# Side-chain swaps in a minibinder against a bacterial HEPN domain-containing protein

Target, a bacterial HEPN domain-containing protein: MNSEPNINSVLRKAKYKLKTAHIDFENGQYDDAVSRAYYAVYHAMTAALLFKGQVYSSHARTIGAFNRDLIKSGVFPKNFTRMIHDLFDDRQLGDYDVDMSFEREIAEKNIKNAEMILSAVEKYLFG

Starting binder: MTENEIVDKIMADMLMKDVVEDIKKIRKAFKNGKITKEEEKKKIEKAIDDNRFGLIDTNYVEEFEKVVKKALQ

Modelled complex:
Amino acid sequence: MNSEPNINSVLRKAKYKLKTAHIDFENGQYDDAVSRAYYAVYHAMTAALLFKGQVYSSHARTIGAFNRDLIKSGVFPKNFTRMIHDLFDDRQLGDYDVDMSFEREIAEKNIKNAEMILSAVEKYLFG
Amino acid sequence: MTENEIVDKIMADMLMKDVVEDIKKIRKAFKNGKITKEEEKKKIEKAIDDNRFGLIDTNYVEEFEKVVKKALQ
């Protein structure tokens, strides 16, 4: 099916973003690590929604649909909503506020949460 | 509160914050001459619609509309 190659491509983007977030973290680039961790999760949500035949052109629609159809439905744990919220907010502050600098602890937490979400999505898609 | 009500609250807070920030950025782009008045209107309508989408099955639609109305004042 044409959607399976697209899902694999999107999930590879998610994995690559997560890999580069780890590299940024190891190099002390915590603002970049936070941004890449969010985008890893964004691509993971896109892949999960593609598996359901859904495509959205905005972050808000993607997050809203993922929350409604995959978290509230019970496919993923309810605490993923808080994780996504925090990842989104922290990415927003880091990308927008030039005076904002994230601490190591926040970047580490965001990467761990992104890993958890990506792993759960991968299991949903291929497990 | 049920777990789904907690999820709805978190999502609502996120999307209301996001739509306010989007409206601010779009209005600034118009003030700075980067977009036309017509483009500003279309972008604001899209931002409102995109964020409302996540809340249509929740008890937060009315609160969202109030937040939008205040942001447009």

All structures and effects described here were computed, and none was confirmed by experiment.

## Val7→Leu and Met14→Ile

Swapping Val7→Leu and Met14→Ile in the binder's first helix sharply decreased predicted affinity. In the starting design, the initial incumbent, Val7 lay against the target's Lys72, Lys78 and Thr81, and Met14 against its Ile63, His85 and Phe88. The variant could not be docked reliably, and neither swap could be singled out.

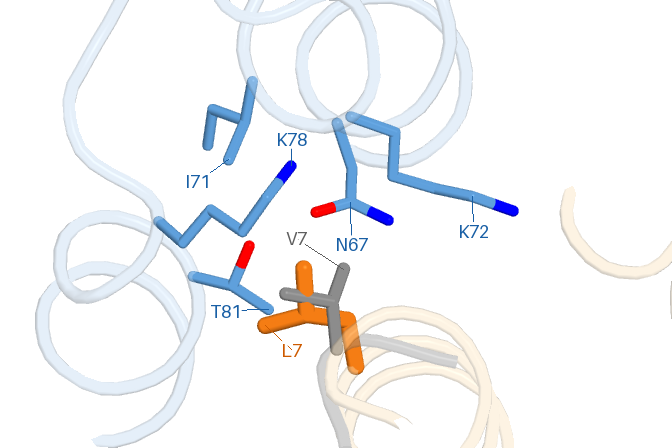
Val7→Leu (old side chain gray, new orange) is shown with target Lys72, Lys78 and Thr81 (blue). Each close-up shows one of several predicted models, with close polar atoms joined by dashes; the text counts only contacts that most of the models share.

## Glu21→Asp and Asp50→Met

Glu21→Asp with Asp50→Met came out far behind in the prediction, with no dependable binding arrangement. Glu21 had only grazed target Gln92, whereas Asp50, in the second helix, had hydrogen-bonded to target Ser58 and formed a salt bridge with target Arg61. Losing that negative charge may have contributed.

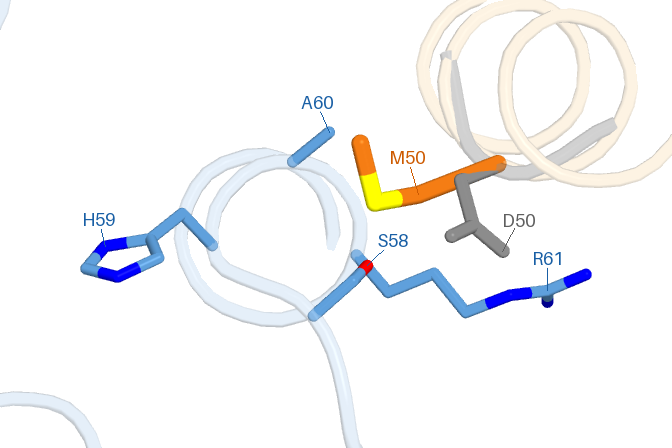
Asp50→Met is overlaid on the earlier design's pose, with target Ser58 and Arg61.

## Met14→Ile and Glu21→Asp

Combining Met14→Ile with Glu21→Asp was predicted to impair binding severely. The variant's placement was again uncertain. Isoleucine branches near the backbone and might not reach between target Ile63, His85 and Phe88 as methionine did, although the accompanying swap prevented a firm attribution.

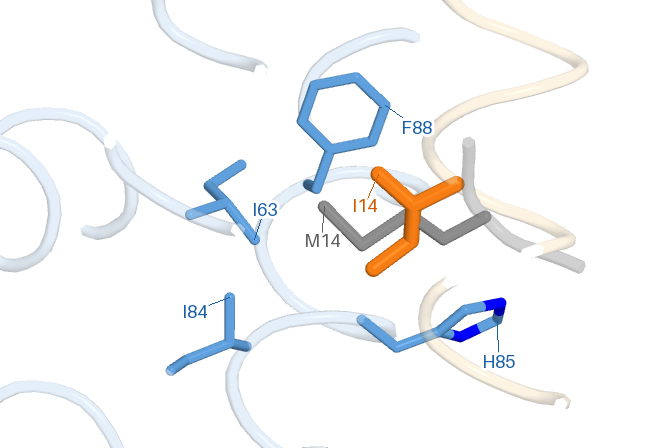
Met14→Ile is shown with target Ile63, His85 and Phe88.

## Asp8→Glu

Asp8→Glu alone was expected to reduce affinity greatly. Asp8, in the first helix, had formed a salt bridge with target Lys72. Glutamate kept the charge, yet no reliable complex emerged, suggesting that side-chain length mattered too.

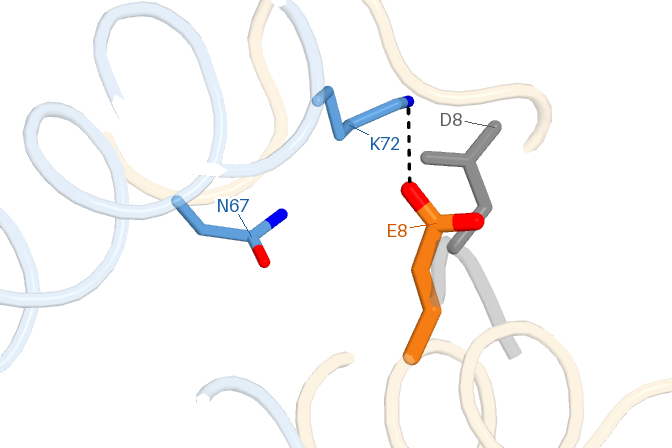
Asp8→Glu is shown with target Asn67 and Lys72.

## Asp8→Glu and Asn51→Ser

Predicted affinity also fell steeply when Asp8→Glu was joined by Asn51→Ser, and the binding mode remained unresolved. Asn51, in the second helix, had only brushed target Ala60. Since Asp8→Glu had done as poorly alone, the effect of serine could not be judged.

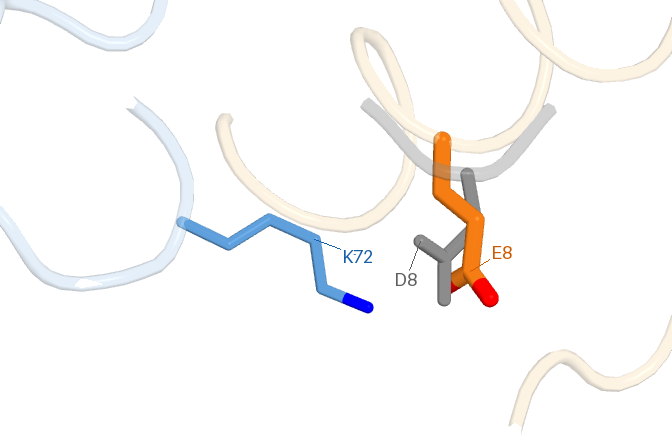
Asp8→Glu is overlaid on the earlier design's pose, with target Lys72.

## Glu21→Tyr and Asp49→Trp

The pair Glu21→Tyr and Asp49→Trp was predicted to be very harmful. Bulky aromatics replaced a marginal contact with target Gln92 and a second-helix salt bridge with target Arg61, respectively. Without a trustworthy model of the complex, the cause remained unclear.

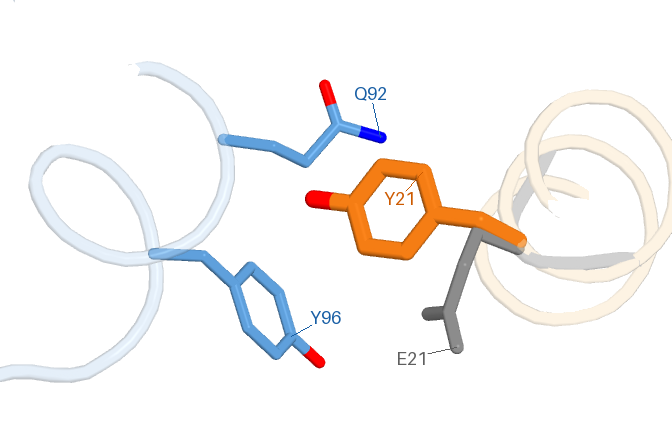
Glu21→Tyr is overlaid on the earlier design's pose, with target Gln92 and Tyr96.

## Met14→Phe and Asp50→Trp

With Met14→Phe and Asp50→Trp, the variant fell far behind in the prediction and could not be placed with confidence. Phenylalanine may have been too rigid for methionine's site beside target Ile63, His85 and Phe88, while tryptophan could not reproduce the salt bridge to target Arg61. Either could have been responsible.

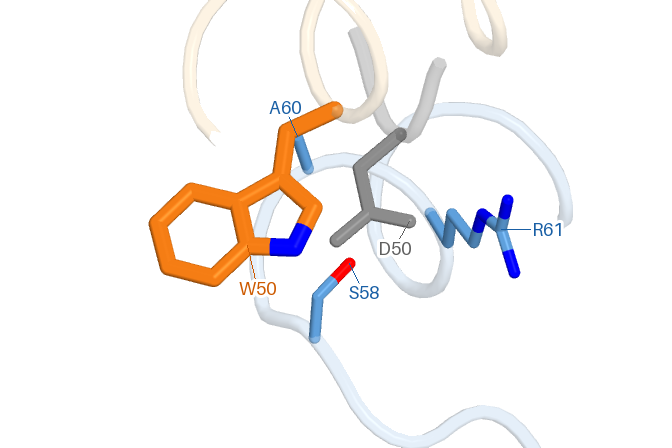
Asp50→Trp is shown with target Ser58, Ala60 and Arg61.

## Asp8→Leu and Thr58→Val

Asp8→Leu together with Thr58→Val was expected to reduce affinity drastically, and gave no credible docking. Leucine removed the charge that had paired with target Lys72, which the binder's loop residue Thr58 had scarcely reached. The result was consistent with a need for aspartate at position 8, without isolating it.

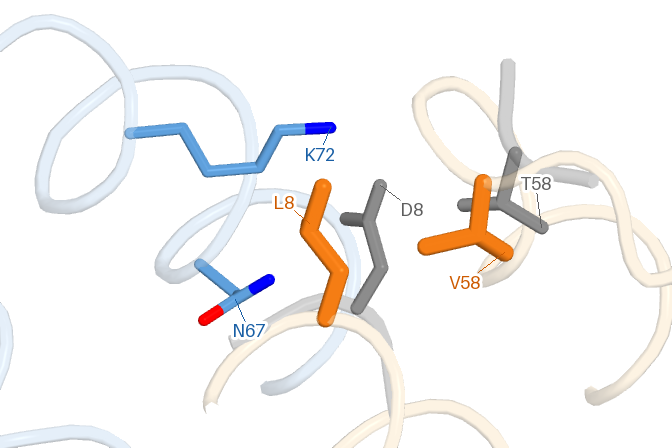
Asp8→Leu and Thr58→Val are overlaid on the earlier design's pose, with target Asn67 and Lys72.

## Glu21→Ile and Phe53→Met

Glu21→Ile with Phe53→Met increased predicted affinity, and this variant became the incumbent. Where Glu21 had grazed target Gln92, Ile21 rested against both Gln92 and Tyr96, plausibly offering the aromatic ring a better nonpolar partner. In the second helix, Phe53 had touched target Tyr56, Arg61, Ala65 and Arg68; Met53 retained only Arg61.

Elsewhere, binder Asn4 and Lys17 gained hydrogen bonds to target Lys78 and His85, respectively, and Val7 reached target Ile71, while Asp50 lost its hydrogen bond to target Ser58. Neither swap could be credited separately.

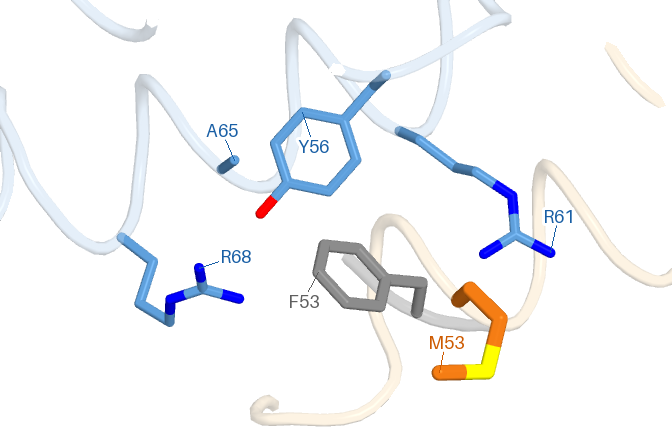
Phe53→Met is shown with target Tyr56, Arg61, Ala65 and Arg68.

## Met14→Gln

Introduced into the new incumbent, Met14→Gln was predicted to impair binding severely, leaving no well-defined complex. Glutamine resembles methionine in size, but its polar amide probably suited the largely nonpolar site at target Ile63, His85 and Phe88 poorly.

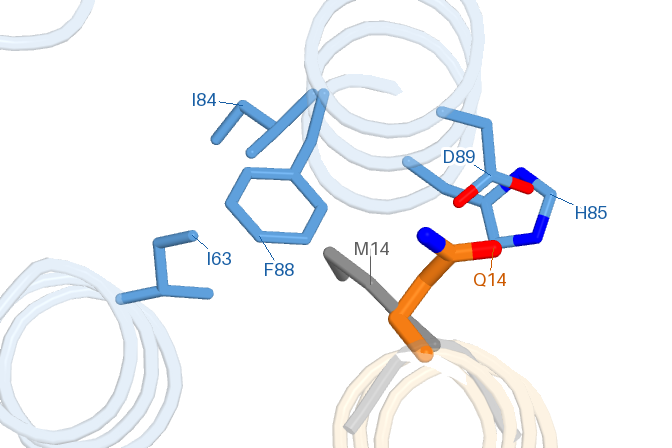
Met14→Gln is overlaid on the earlier design's pose, with target Ile63, His85 and Phe88.

## Met14→Arg

Met14→Arg likewise caused a large decrease in predicted affinity, with no reliable placement. Burying a charge beside target Ile63 and Phe88 would probably be costly. Together, the variants at position 14 suggested a preference for a flexible, unbranched, nonpolar side chain.

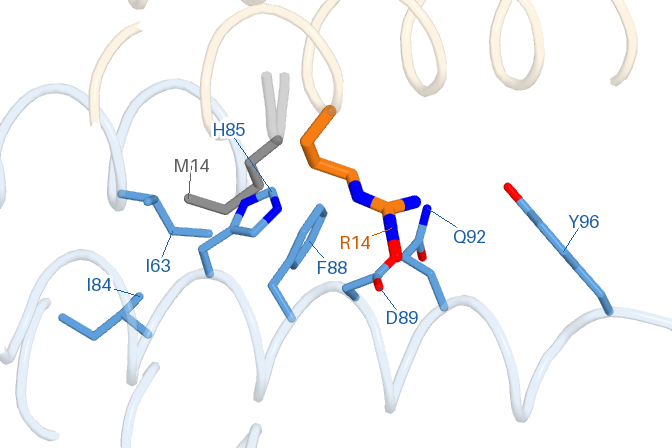
Met14→Arg is shown with target Ile63, His85, Phe88 and Asp89.

## Val7→Leu and Asn51→His

Val7→Leu paired with Asn51→His came out ahead in the prediction, and both swaps were carried forward. Leu7 kept valine's contacts with target Lys72, Lys78 and Thr81 but not Ile71. His51 lay against target Ala60, as Asn51 had in the incumbent. Hydrogen bonds from binder Asn4 to the target's Lys72 backbone and from binder Lys17 to target His85 disappeared.

These contacts did not explain the gain. Leucine's acceptability here did, however, point toward Met14→Ile as the likelier liability in the first variant.

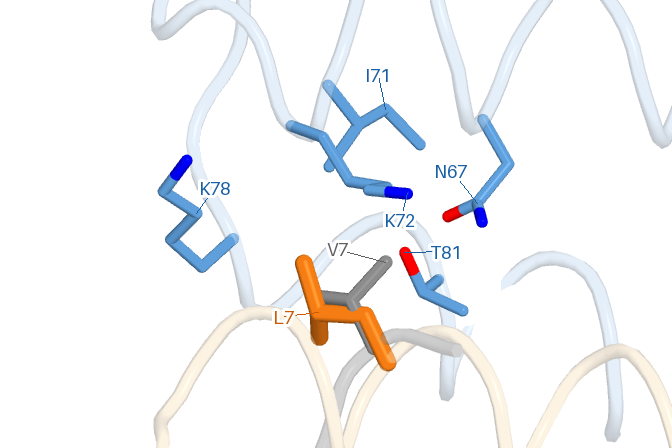
Val7→Leu is shown with target Ile71, Lys72, Lys78 and Thr81.

## Asp57→Ile

The loop swap Asp57→Ile was predicted to be harmful and was not kept. Isoleucine still touched target Arg68 but could not maintain aspartate's salt bridge with it, a likely reason for the decline. Binder Met11 also lost contact with target Gly64.

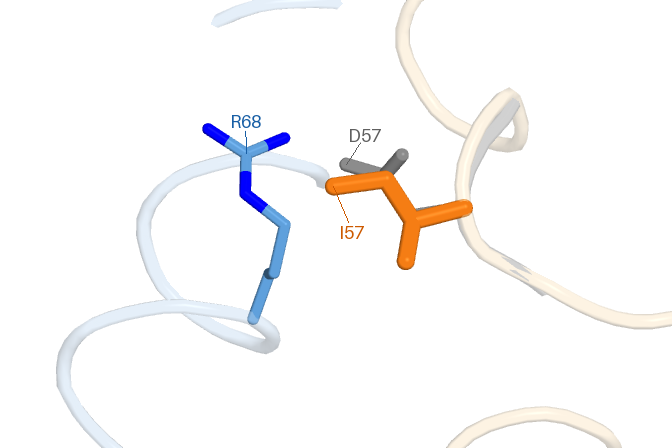
Asp57→Ile is shown with target Arg68.

## Asp18→Ser

Asp18→Ser, in the first helix, was expected to enhance affinity and entered the incumbent. Like aspartate, serine lay against target Phe88 and hydrogen-bonded to target Gln92. Binder Asp22 gained a hydrogen bond to that glutamine and Lys24 reached target Tyr96, although Met11 lost contact with target Gly64. A smaller, uncharged residue may have let this end of the helix settle closer.

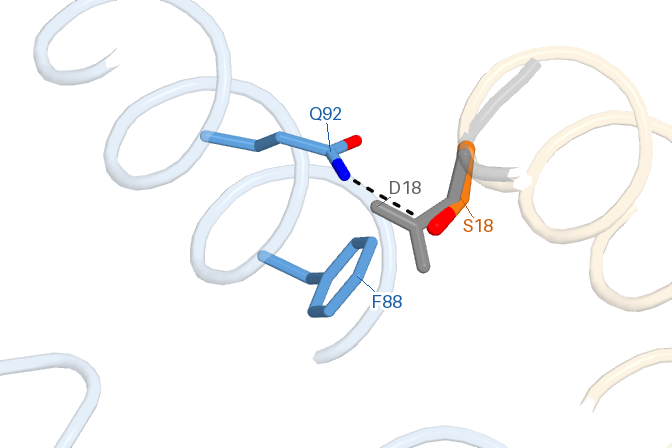
Asp18→Ser is shown with target Phe88 and Gln92.

## Met11→Thr

Met11→Thr left predicted affinity about the same, and the incumbent stood. Met11, in the first helix, had rested on target Ile63 and Asn67; the shorter threonine only skimmed these and the target's Gly64 and Thr81. A new hydrogen bond between binder Asp8 and target Asn67 may have offset the looser fit.

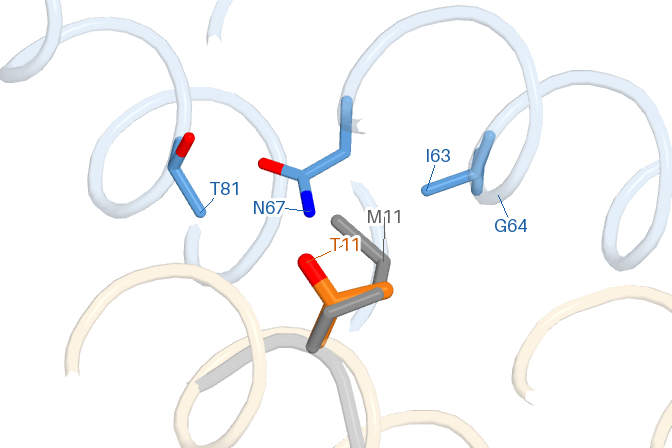
Met11→Thr is shown with target Ile63, Gly64, Asn67 and Thr81.

## Asp49→Arg

Asp49→Arg was predicted to be harmless but offered no advantage, so it was not adopted. In the incumbent, Asp49 made only glancing contact with target Arg61. Arginine put a like charge near that residue without evident cost, suggesting that position 49 contributed little by this stage.

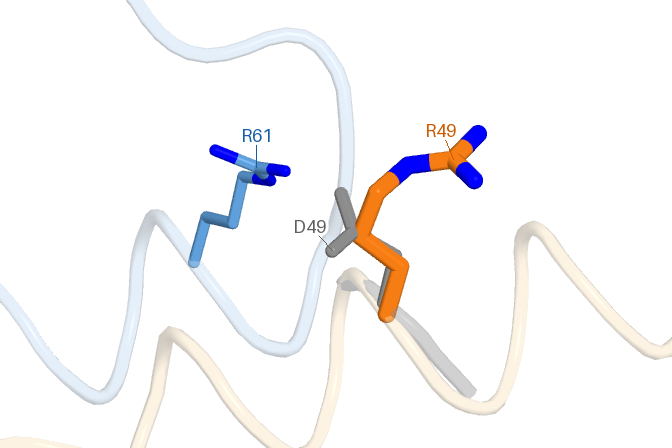
Asp49→Arg is shown with target Arg61.

## Asp49→Ile

Asp49→Ile came out roughly level in the prediction, and aspartate was retained. Isoleucine, too, only grazed target Arg61. Similar results for acidic, basic and nonpolar residues implied a peripheral position.

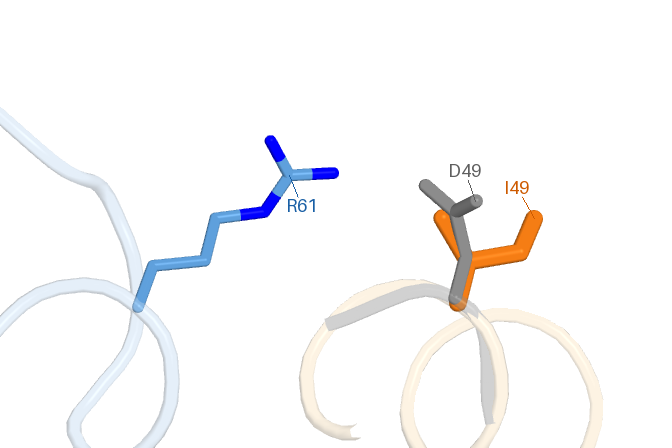
Asp49→Ile is shown with target Arg61.

## The final design and the target's preferences

The best design carried Val7→Leu, Asp18→Ser, Glu21→Ile, Asn51→His and Phe53→Met. Its predicted affinity was far above that of the starting design, and its interface was modelled with confidence.

Final binder: MTENEILDKIMADMLMKSVVIDIKKIRKAFKNGKITKEEEKKKIEKAIDDHRMGLIDTNYVEEFEKVVKKALQ

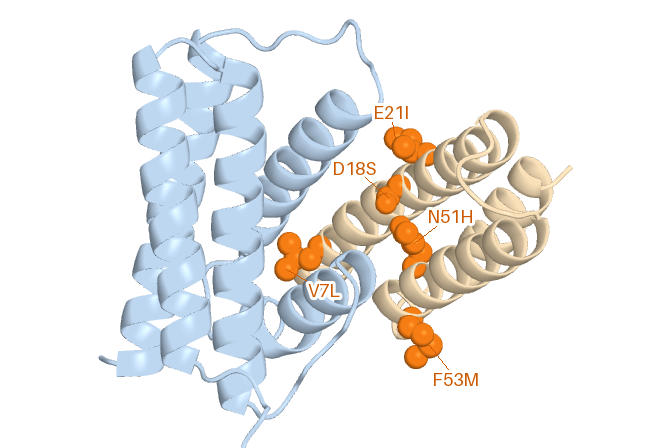
The final complex is shown with the target pale blue, the binder pale orange and side chains differing from the start as orange spheres.

The predictions favored a nonpolar face on the binder's first helix: Leu7 against target Lys72, Lys78 and Thr81; Ile10 against target Thr81, Arg82 and His85; and especially Met14 against target Ile63, His85 and Phe88. Further along, they favored small, neutral Ser18 beside target Phe88 and Gln92. Ile21 near target Tyr96, His51 at target Ala60 and Met53 at target Arg61 were supported only as parts of paired swaps.

Around this core, the predictions favored aspartates facing basic residues, with binder Asp8, Asp50 and Asp57 meeting target Lys72, Arg61 and Arg68, respectively. Binder Lys17 supplied the reverse pairing with target Asp89. Positions 11 and 49 tolerated some change. The swaps to avoid, by these predictions, were polar or charged residues at position 14, glutamate at 8 and loss of the charge at 57. Branched or aromatic residues at 14 and nonpolar residues at 8 or 50 were also suspect, though tested only in combination.